Editing a nanobody against a DUF4440 domain protein

The target is a DUF4440 domain-containing protein from Actinomycetota: MTAEIELMEERRWQAMIDKDIDALNALLHAQMRYTHSNATVDTKDSYITAIKNKVFDYRNVETKDTEIQLIGENDLGLVNGQALISVLAGGRELTLDCRYTCLWKHTDNGWQFLAWHNTPLPK

The starting binder is a 125-residue nanobody: QVQLVESGGGSVQAGGSLRLSCAASGSTLSRYGVGWFRQAPGKEREGVAALVTRLVASYYADSVKGRFTVSLDNAKNTVYLQMNSLKPEDTALYYCAANESGVLDFDEPEEIDYWGQGTQVTVSA

Predicted complex (target, then binder):
């Protein structure tokens, strides 16, 4: 059960890095809310558009301290962890080191990514 | 659509500080790439500082790194450039810039959607 969420996390990160729009359309829930470090929120469509246009050109992700909990009636995967994310933006490689919480929901189409929140680590 | 108005320029002696402001109207900048370019007489416009607002992450020209800081005050919809330890080489017309795409590319100024009119900074020895 938690192994499935671990696999889905890996697939999501890889789809973001590969800019695999078809994979992202399958992985992201229609009602997804992606809250960025500055508290603005993307939807599924606006987030995918930003990746497609390389506003967020994700290059690498390293995670640690990952905790996965199945909640509800085992249809929600709650993930907490730390991520070191490398992004190319405006021709410059930037690093986001953050703690995050995200949520996966089991649907008729499998596990889909429903929510993201992160807080950057203090420097 | 978006209008950018710079202020805060002026004359200062080397070693001094200035803070430039760029008030935006027409749209909130929280999803824009925002930042600053400058142009000295006889030189091409060059990127100075940029903020990827959604990542709260910034980058700078090598010549100003450690001395200049770019930021956005969302409540005032205003971009700032804090300039410390100013040098005569920093003398230039400073332009605020914003890009709907979400990033500013220093190497592609032609792709930038919105520019301010500029504010002069003069640093004397």

The site has a polar side, where the target's strands and loop run from His36 to Asp42, and a greasier side around Phe56, Val87, Ala89 and Leu94, bordered by Arg92. Numbering is sequential along each chain, with no antibody scheme applied.

On the polar side, the binder's Arg31 in CDR1 and Arg54 in CDR2 form salt bridges with target Asp42, while backbone hydrogen bonds hold target Ser37 and Asn38. Binder Leu55 and Tyr59, both in CDR2, lie over the greasier side, and CDR3 meets target Ala89, Gly90 and Arg92. All structures and outcomes here are computed predictions, and real binding may differ.

Round 1. After L55M + Y59Q in CDR2, the predicted interface is less stable than the starting one. Methionine keeps leucine's contacts with target Phe56 and Val87 and reaches Leu94 and Leu96, while glutamine adds hydrogen bonds to the target backbone at Ala89 and Arg92. These gains do not explain the decline, and both edits are dropped.

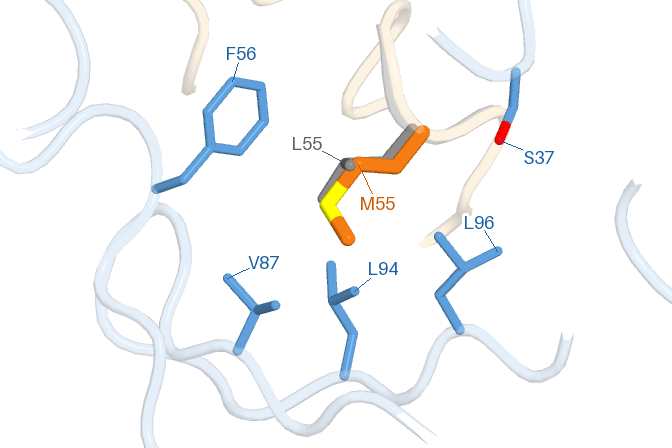
L55M, with the old side chain in gray, the new one in orange, and target Ser37, Phe56, Val87, Leu94 and Leu96 in blue. Dashes in these pictures mark polar contacts in a single prediction; a bond that most other predictions lack is treated as absent in the text.

Round 2. The binder receives V52Y in CDR2, and the computed outcome is a large decline. Valine only grazes target Ala89 and Leu94, whereas tyrosine rests against both, reaches Val87 and hydrogen bonds to the backbone of target Val55. However, binder Leu55 loses its hold on target Phe56, so the ring may be unsettling its own loop. Valine stays.

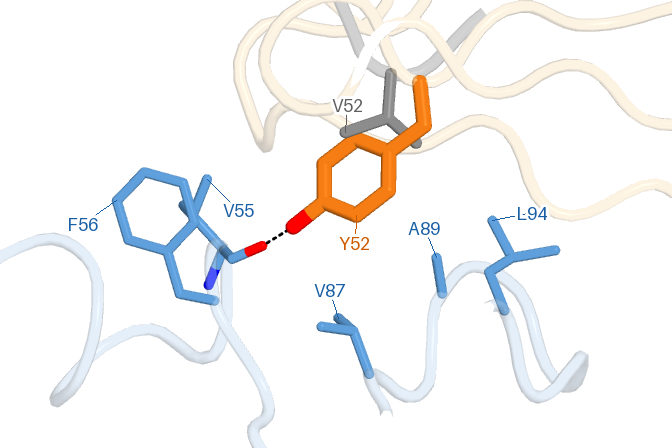
V52Y beside target Val55, Phe56, Val87, Ala89 and Leu94.

Round 3. Next is A57L in CDR2, a predicted improvement on the best design so far. Alanine hardly reaches target Leu94, but leucine lies along the strand at Leu94, Thr95 and Leu96. Covering this largely nonpolar surface probably outweighs the contacts CDR3 gives up at target Ala89 and Gly90, which binder Tyr59 takes over. The edit is carried forward.

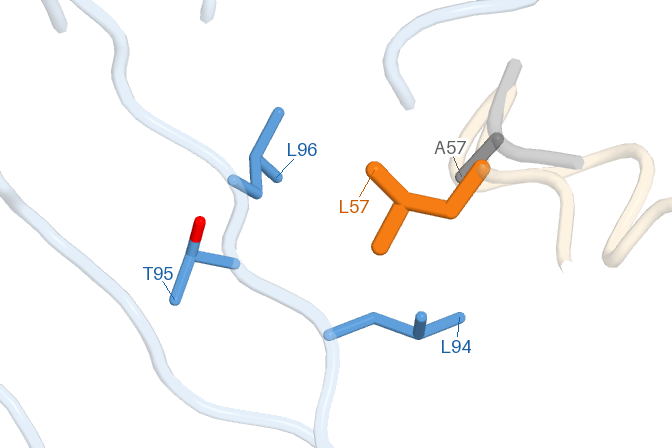
A57L with target Leu94, Thr95 and Leu96.

Round 4. With G102A in CDR3, the binder is expected to grip the target less well. The added methyl group presses on target Val55, which glycine only brushed, and neighboring binder Val103 shifts from there to target Ala89. The loop may need glycine's flexibility, though the contacts do not settle this. Glycine is kept.

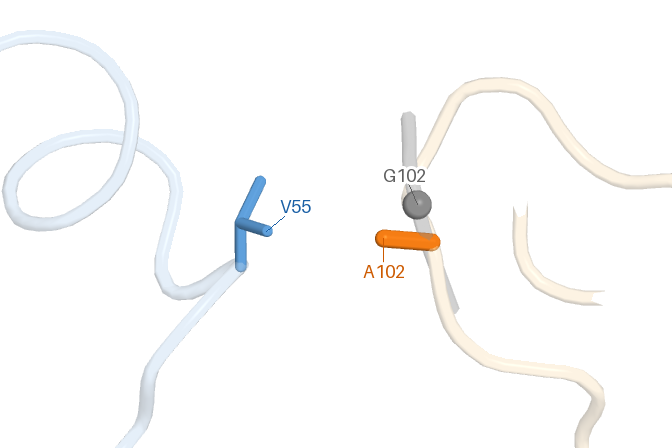
G102A next to target Val55.

Round 5. The modelled interface after R54V + V103Y is more stable. Valine gives up arginine's salt bridge to target Asp42 and its contact with Thr40, but still sits against His36 and Phe56 and keeps the backbone bonds to Ser37 and Asn38. In CDR3, position 103 leaves target Val55 to cover Ala89 and Gly90, and binder Asp105 and Phe106 pick up contacts with target Gly90 and Arg92. Either edit could be responsible, and both go forward.

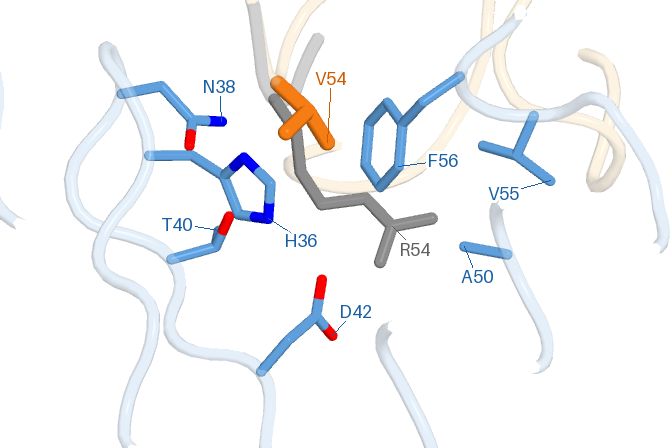
R54V among target His36, Asn38, Thr40, Asp42 and Phe56.

Round 6. The edits are R31S + V54I, and the predicted result is a decline in binding. Binder Arg31 touched target Thr40, bonded to the Val41 backbone and paired with Asp42, while serine makes no lasting contact. Isoleucine packs much as valine did but lacks the backbone bond to target Ser37. Losing the arginine is a plausible cause, although the pair does not isolate it. Neither edit is kept.

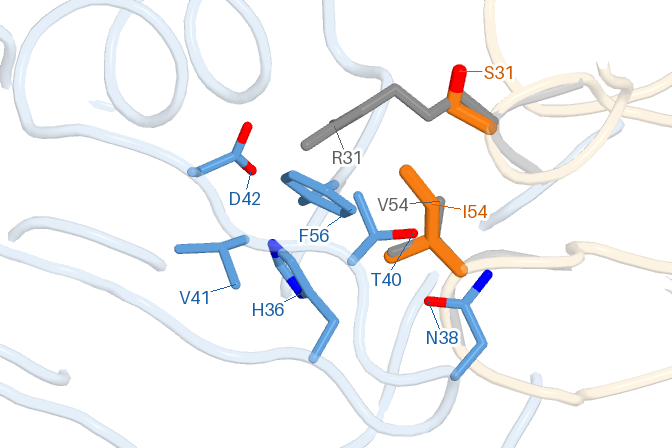
R31S + V54I with target His36, Asn38, Thr40, Val41, Asp42 and Phe56.

Round 7. S30Q + V54H is computed to fall far behind the best design so far. The nanobody takes a different pose, and position 30 in CDR1 loses its backbone bond to target Asn38. Histidine meets only target Thr40, without valine's packing or backbone bonds. The hold on the target's Ser37 and Asn38 loop may help set the binder's orientation. Both edits are discarded.

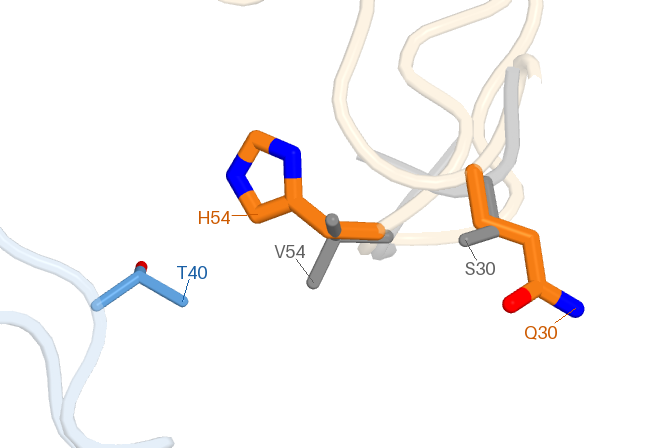
S30Q + V54H near target Thr40, with the old binder laid onto the new pose.

Round 8. With S101G in CDR3, the predicted grip is about the same. Serine and glycine both merely skim target Val55, so the serine side chain apparently does little for the interface. The design keeps Ser101.

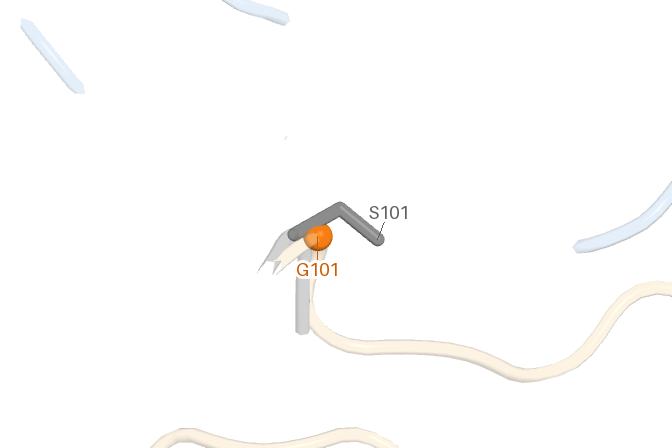
S101G, with no target residue close enough to draw.

Round 9. After S101R + Y103R in CDR3, the interface is expected to be less stable. Arg101 only brushes target Asn53 and Val55, and Arg103 trades tyrosine's packing on target Ala89 and Gly90 for glancing contact with Lys54 and Leu88. Neither new charge finds a salt bridge, so there seems little to repay the lost ring. The pair is set aside.

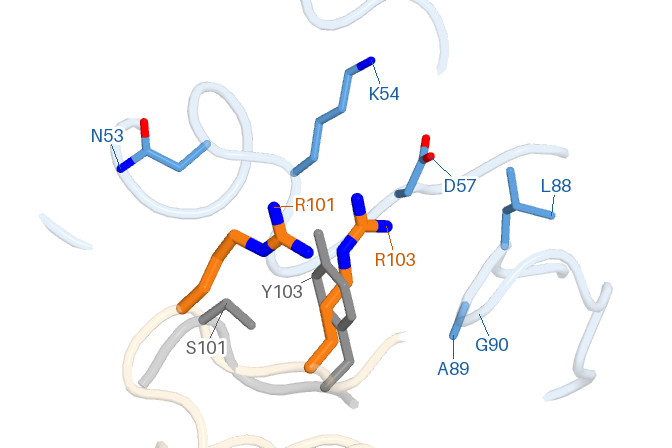
S101R + Y103R with target Asn53, Lys54, Asp57, Leu88, Ala89 and Gly90.

Round 10. CDR1 receives R31W, and modelled binding declines. Tryptophan spreads across target His36, Thr40, Val41 and Asp42, but makes neither arginine's salt bridge nor its hydrogen bond to the backbone. This polar patch appears to value a complementary charge above broad coverage. Arginine stays.

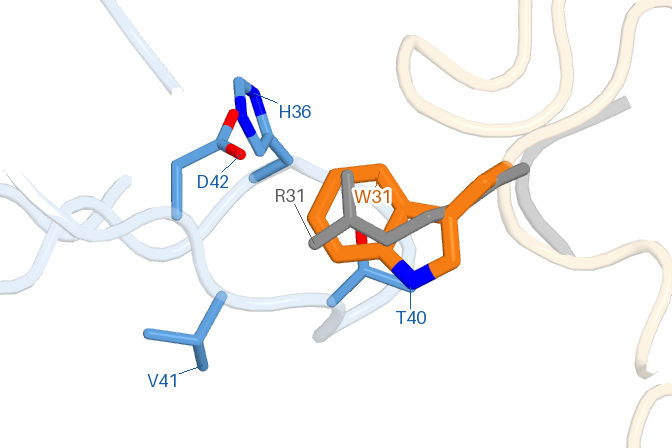
R31W beside target His36, Thr40, Val41 and Asp42.

Round 11. Y59R in CDR2 is a predicted step back from the best design so far. Arginine bonds to the backbone of target Gly90, but it leaves Leu94 and puts a positive charge beside target Arg92. Binder Tyr60 and Phe106 also lose their contacts with Arg92. Repulsion and lost packing probably both contribute, and tyrosine is retained.

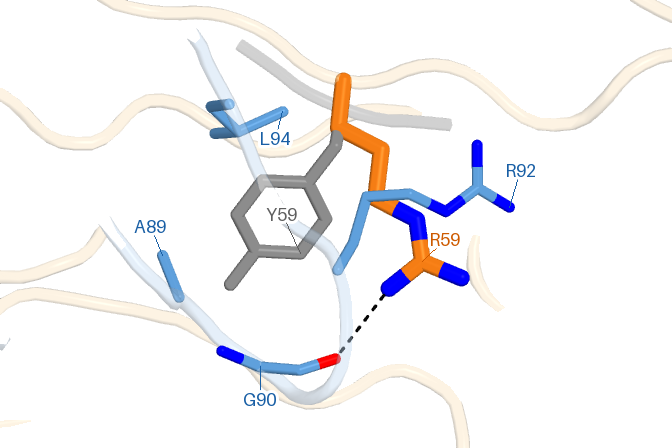
Y59R with target Ala89, Gly90, Arg92 and Leu94.

Round 12. With T53Y + L57V in CDR2, the computed grip is far weaker. Tyrosine keeps the backbone bond to target Asn38 and also leans on that residue. The shorter valine still meets target Leu94 and Leu96 but misses Thr95, and binder Tyr60 loses its backbone bond to target Arg92. These modest shifts do not fully explain so large a fall. Both edits are dropped.

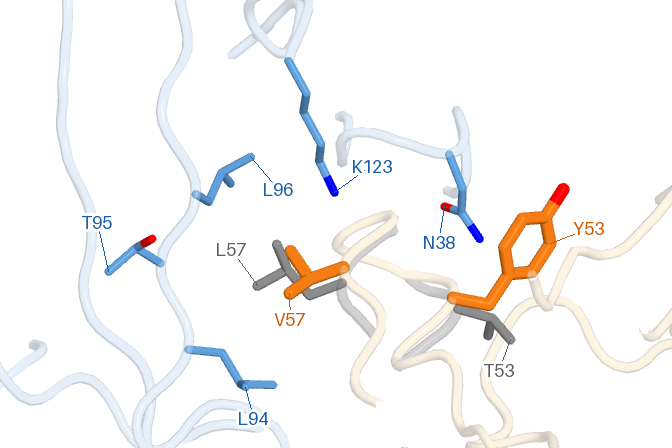
T53Y + L57V with target Asn38, Leu94, Thr95 and Leu96.

Round 13. The predicted interface after Y59E + F106Y is much less stable. Glutamate still lies against target Arg92 and Leu94, and the new CDR3 tyrosine meets Arg92 as phenylalanine did. Binder Asp107 even gains a salt bridge to Arg92, though Tyr60 loses its backbone bond there. Placing a carboxylate against a leucine may be costly, but the two edits cannot be separated. Neither is kept.

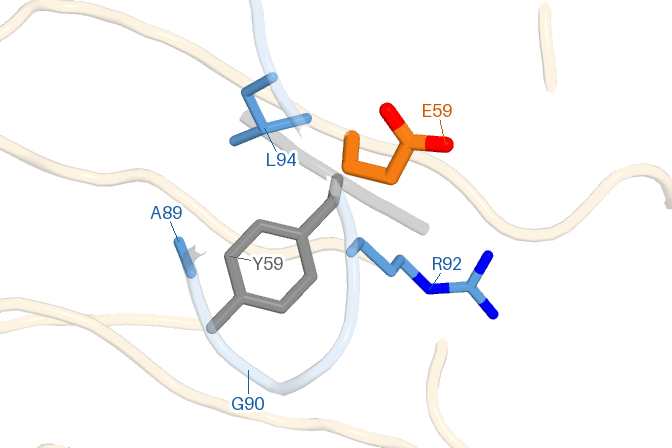
Y59E beside target Ala89, Gly90, Arg92 and Leu94.

Round 14. The edit is Y59W, and expected binding is essentially unchanged. Tryptophan covers target Arg92 and Leu94 and adds Ala89, while binder Tyr60 and Phe106 let go of Arg92. An uncharged aromatic face seems to suit this spot, with no net benefit from a larger one. Tyrosine remains.

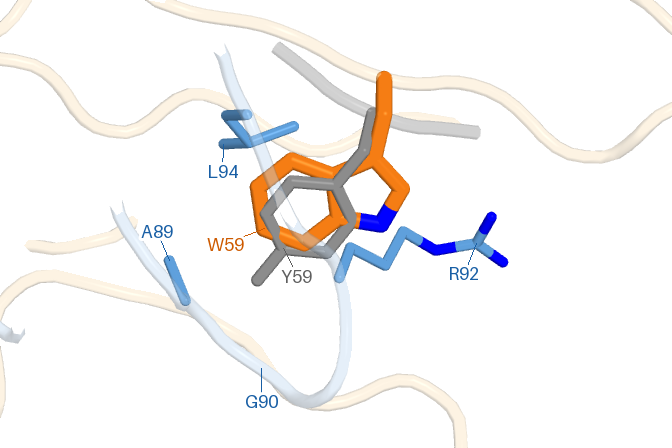
Y59W near target Ala89, Gly90, Arg92 and Leu94.

Round 15. V54T + L57G in CDR2 is modelled as a large regression from the best design so far. Threonine reproduces valine's contacts, but glycine leaves the target strand from Leu94 to Leu96 almost untouched, and binder Leu55 slips off target Phe56. Given round 3, the missing leucine is the likelier cause, though threonine's polarity could also matter. The pair is rejected.

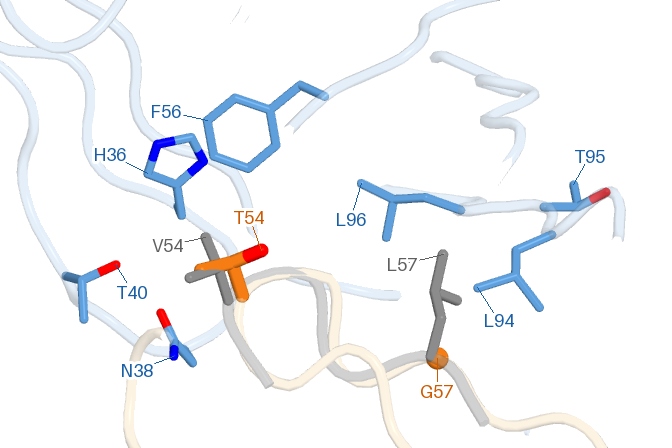
V54T + L57G with target His36, Asn38, Phe56, Leu94, Thr95 and Leu96.

Round 16. With V52Y, now made on the edited binder, the predicted grip is better. As in round 2, tyrosine replaces valine's faint contacts with packing on target Val87, Ala89 and Leu94 and a hydrogen bond to the Val55 backbone. This time binder Leu55 stays on target Phe56, although binder Tyr60 loses its bond to target Arg92. The edits adopted in between may let the loop accommodate the ring. Tyr52 is kept.

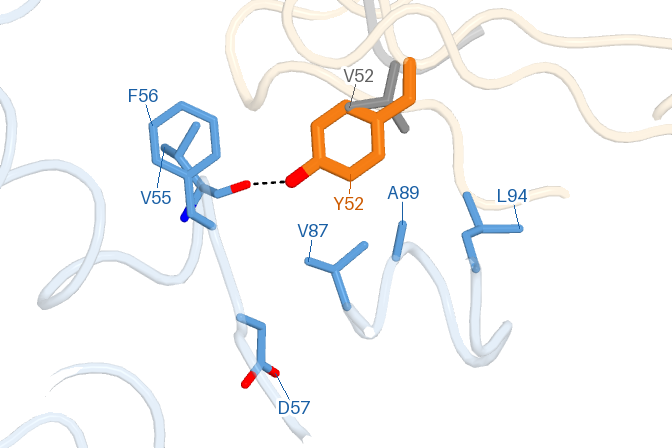
V52Y among target Val55, Phe56, Asp57, Val87, Ala89 and Leu94.

The best design overall carries V52Y + R54V + A57L + V103Y. It is predicted to bind far better than the start, and its interface is modelled with confidence.

Its sequence is: QVQLVESGGGSVQAGGSLRLSCAASGSTLSRYGVGWFRQAPGKEREGVAALYTVLVLSYYADSVKGRFTVSLDNAKNTVYLQMNSLKPEDTALYYCAANESGYLDFDEPEEIDYWGQGTQVTVSA

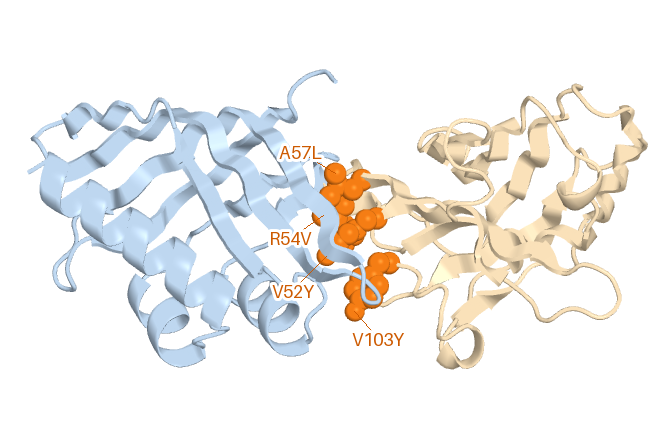
The final complex, with the target in pale blue, the binder in pale orange and the side chains that differ from the start as orange spheres.

The predictions favor a largely hydrophobic CDR2 at the center of the interface. Binder Leu57 covers the target strand from Leu94 to Leu96, and every design with a smaller residue there fares worse than its leucine counterpart, though only alanine is compared alone. Binder Leu55 rests on target Phe56 and Val87, and a compact Val54 fits against target His36 and Phe56. Binder Tyr52 helps only in the setting where Leu55 keeps its place, so an edit that fails once can be worth revisiting.

Around that center, the models favor arginine at binder position 31 facing target Asp42, an aromatic ring at 59 over target Arg92 and Leu94, and glycine at 102. Binder Tyr103 suits target Ala89 and Gly90, though its benefit is never separated from that of Val54. The predictions argue against a charge at binder position 59, arginines together at 101 and 103, and edits that break the backbone bonds to target Asn38. Extra contacts alone are a poor guide, since several designs gain them and are still expected to bind less well.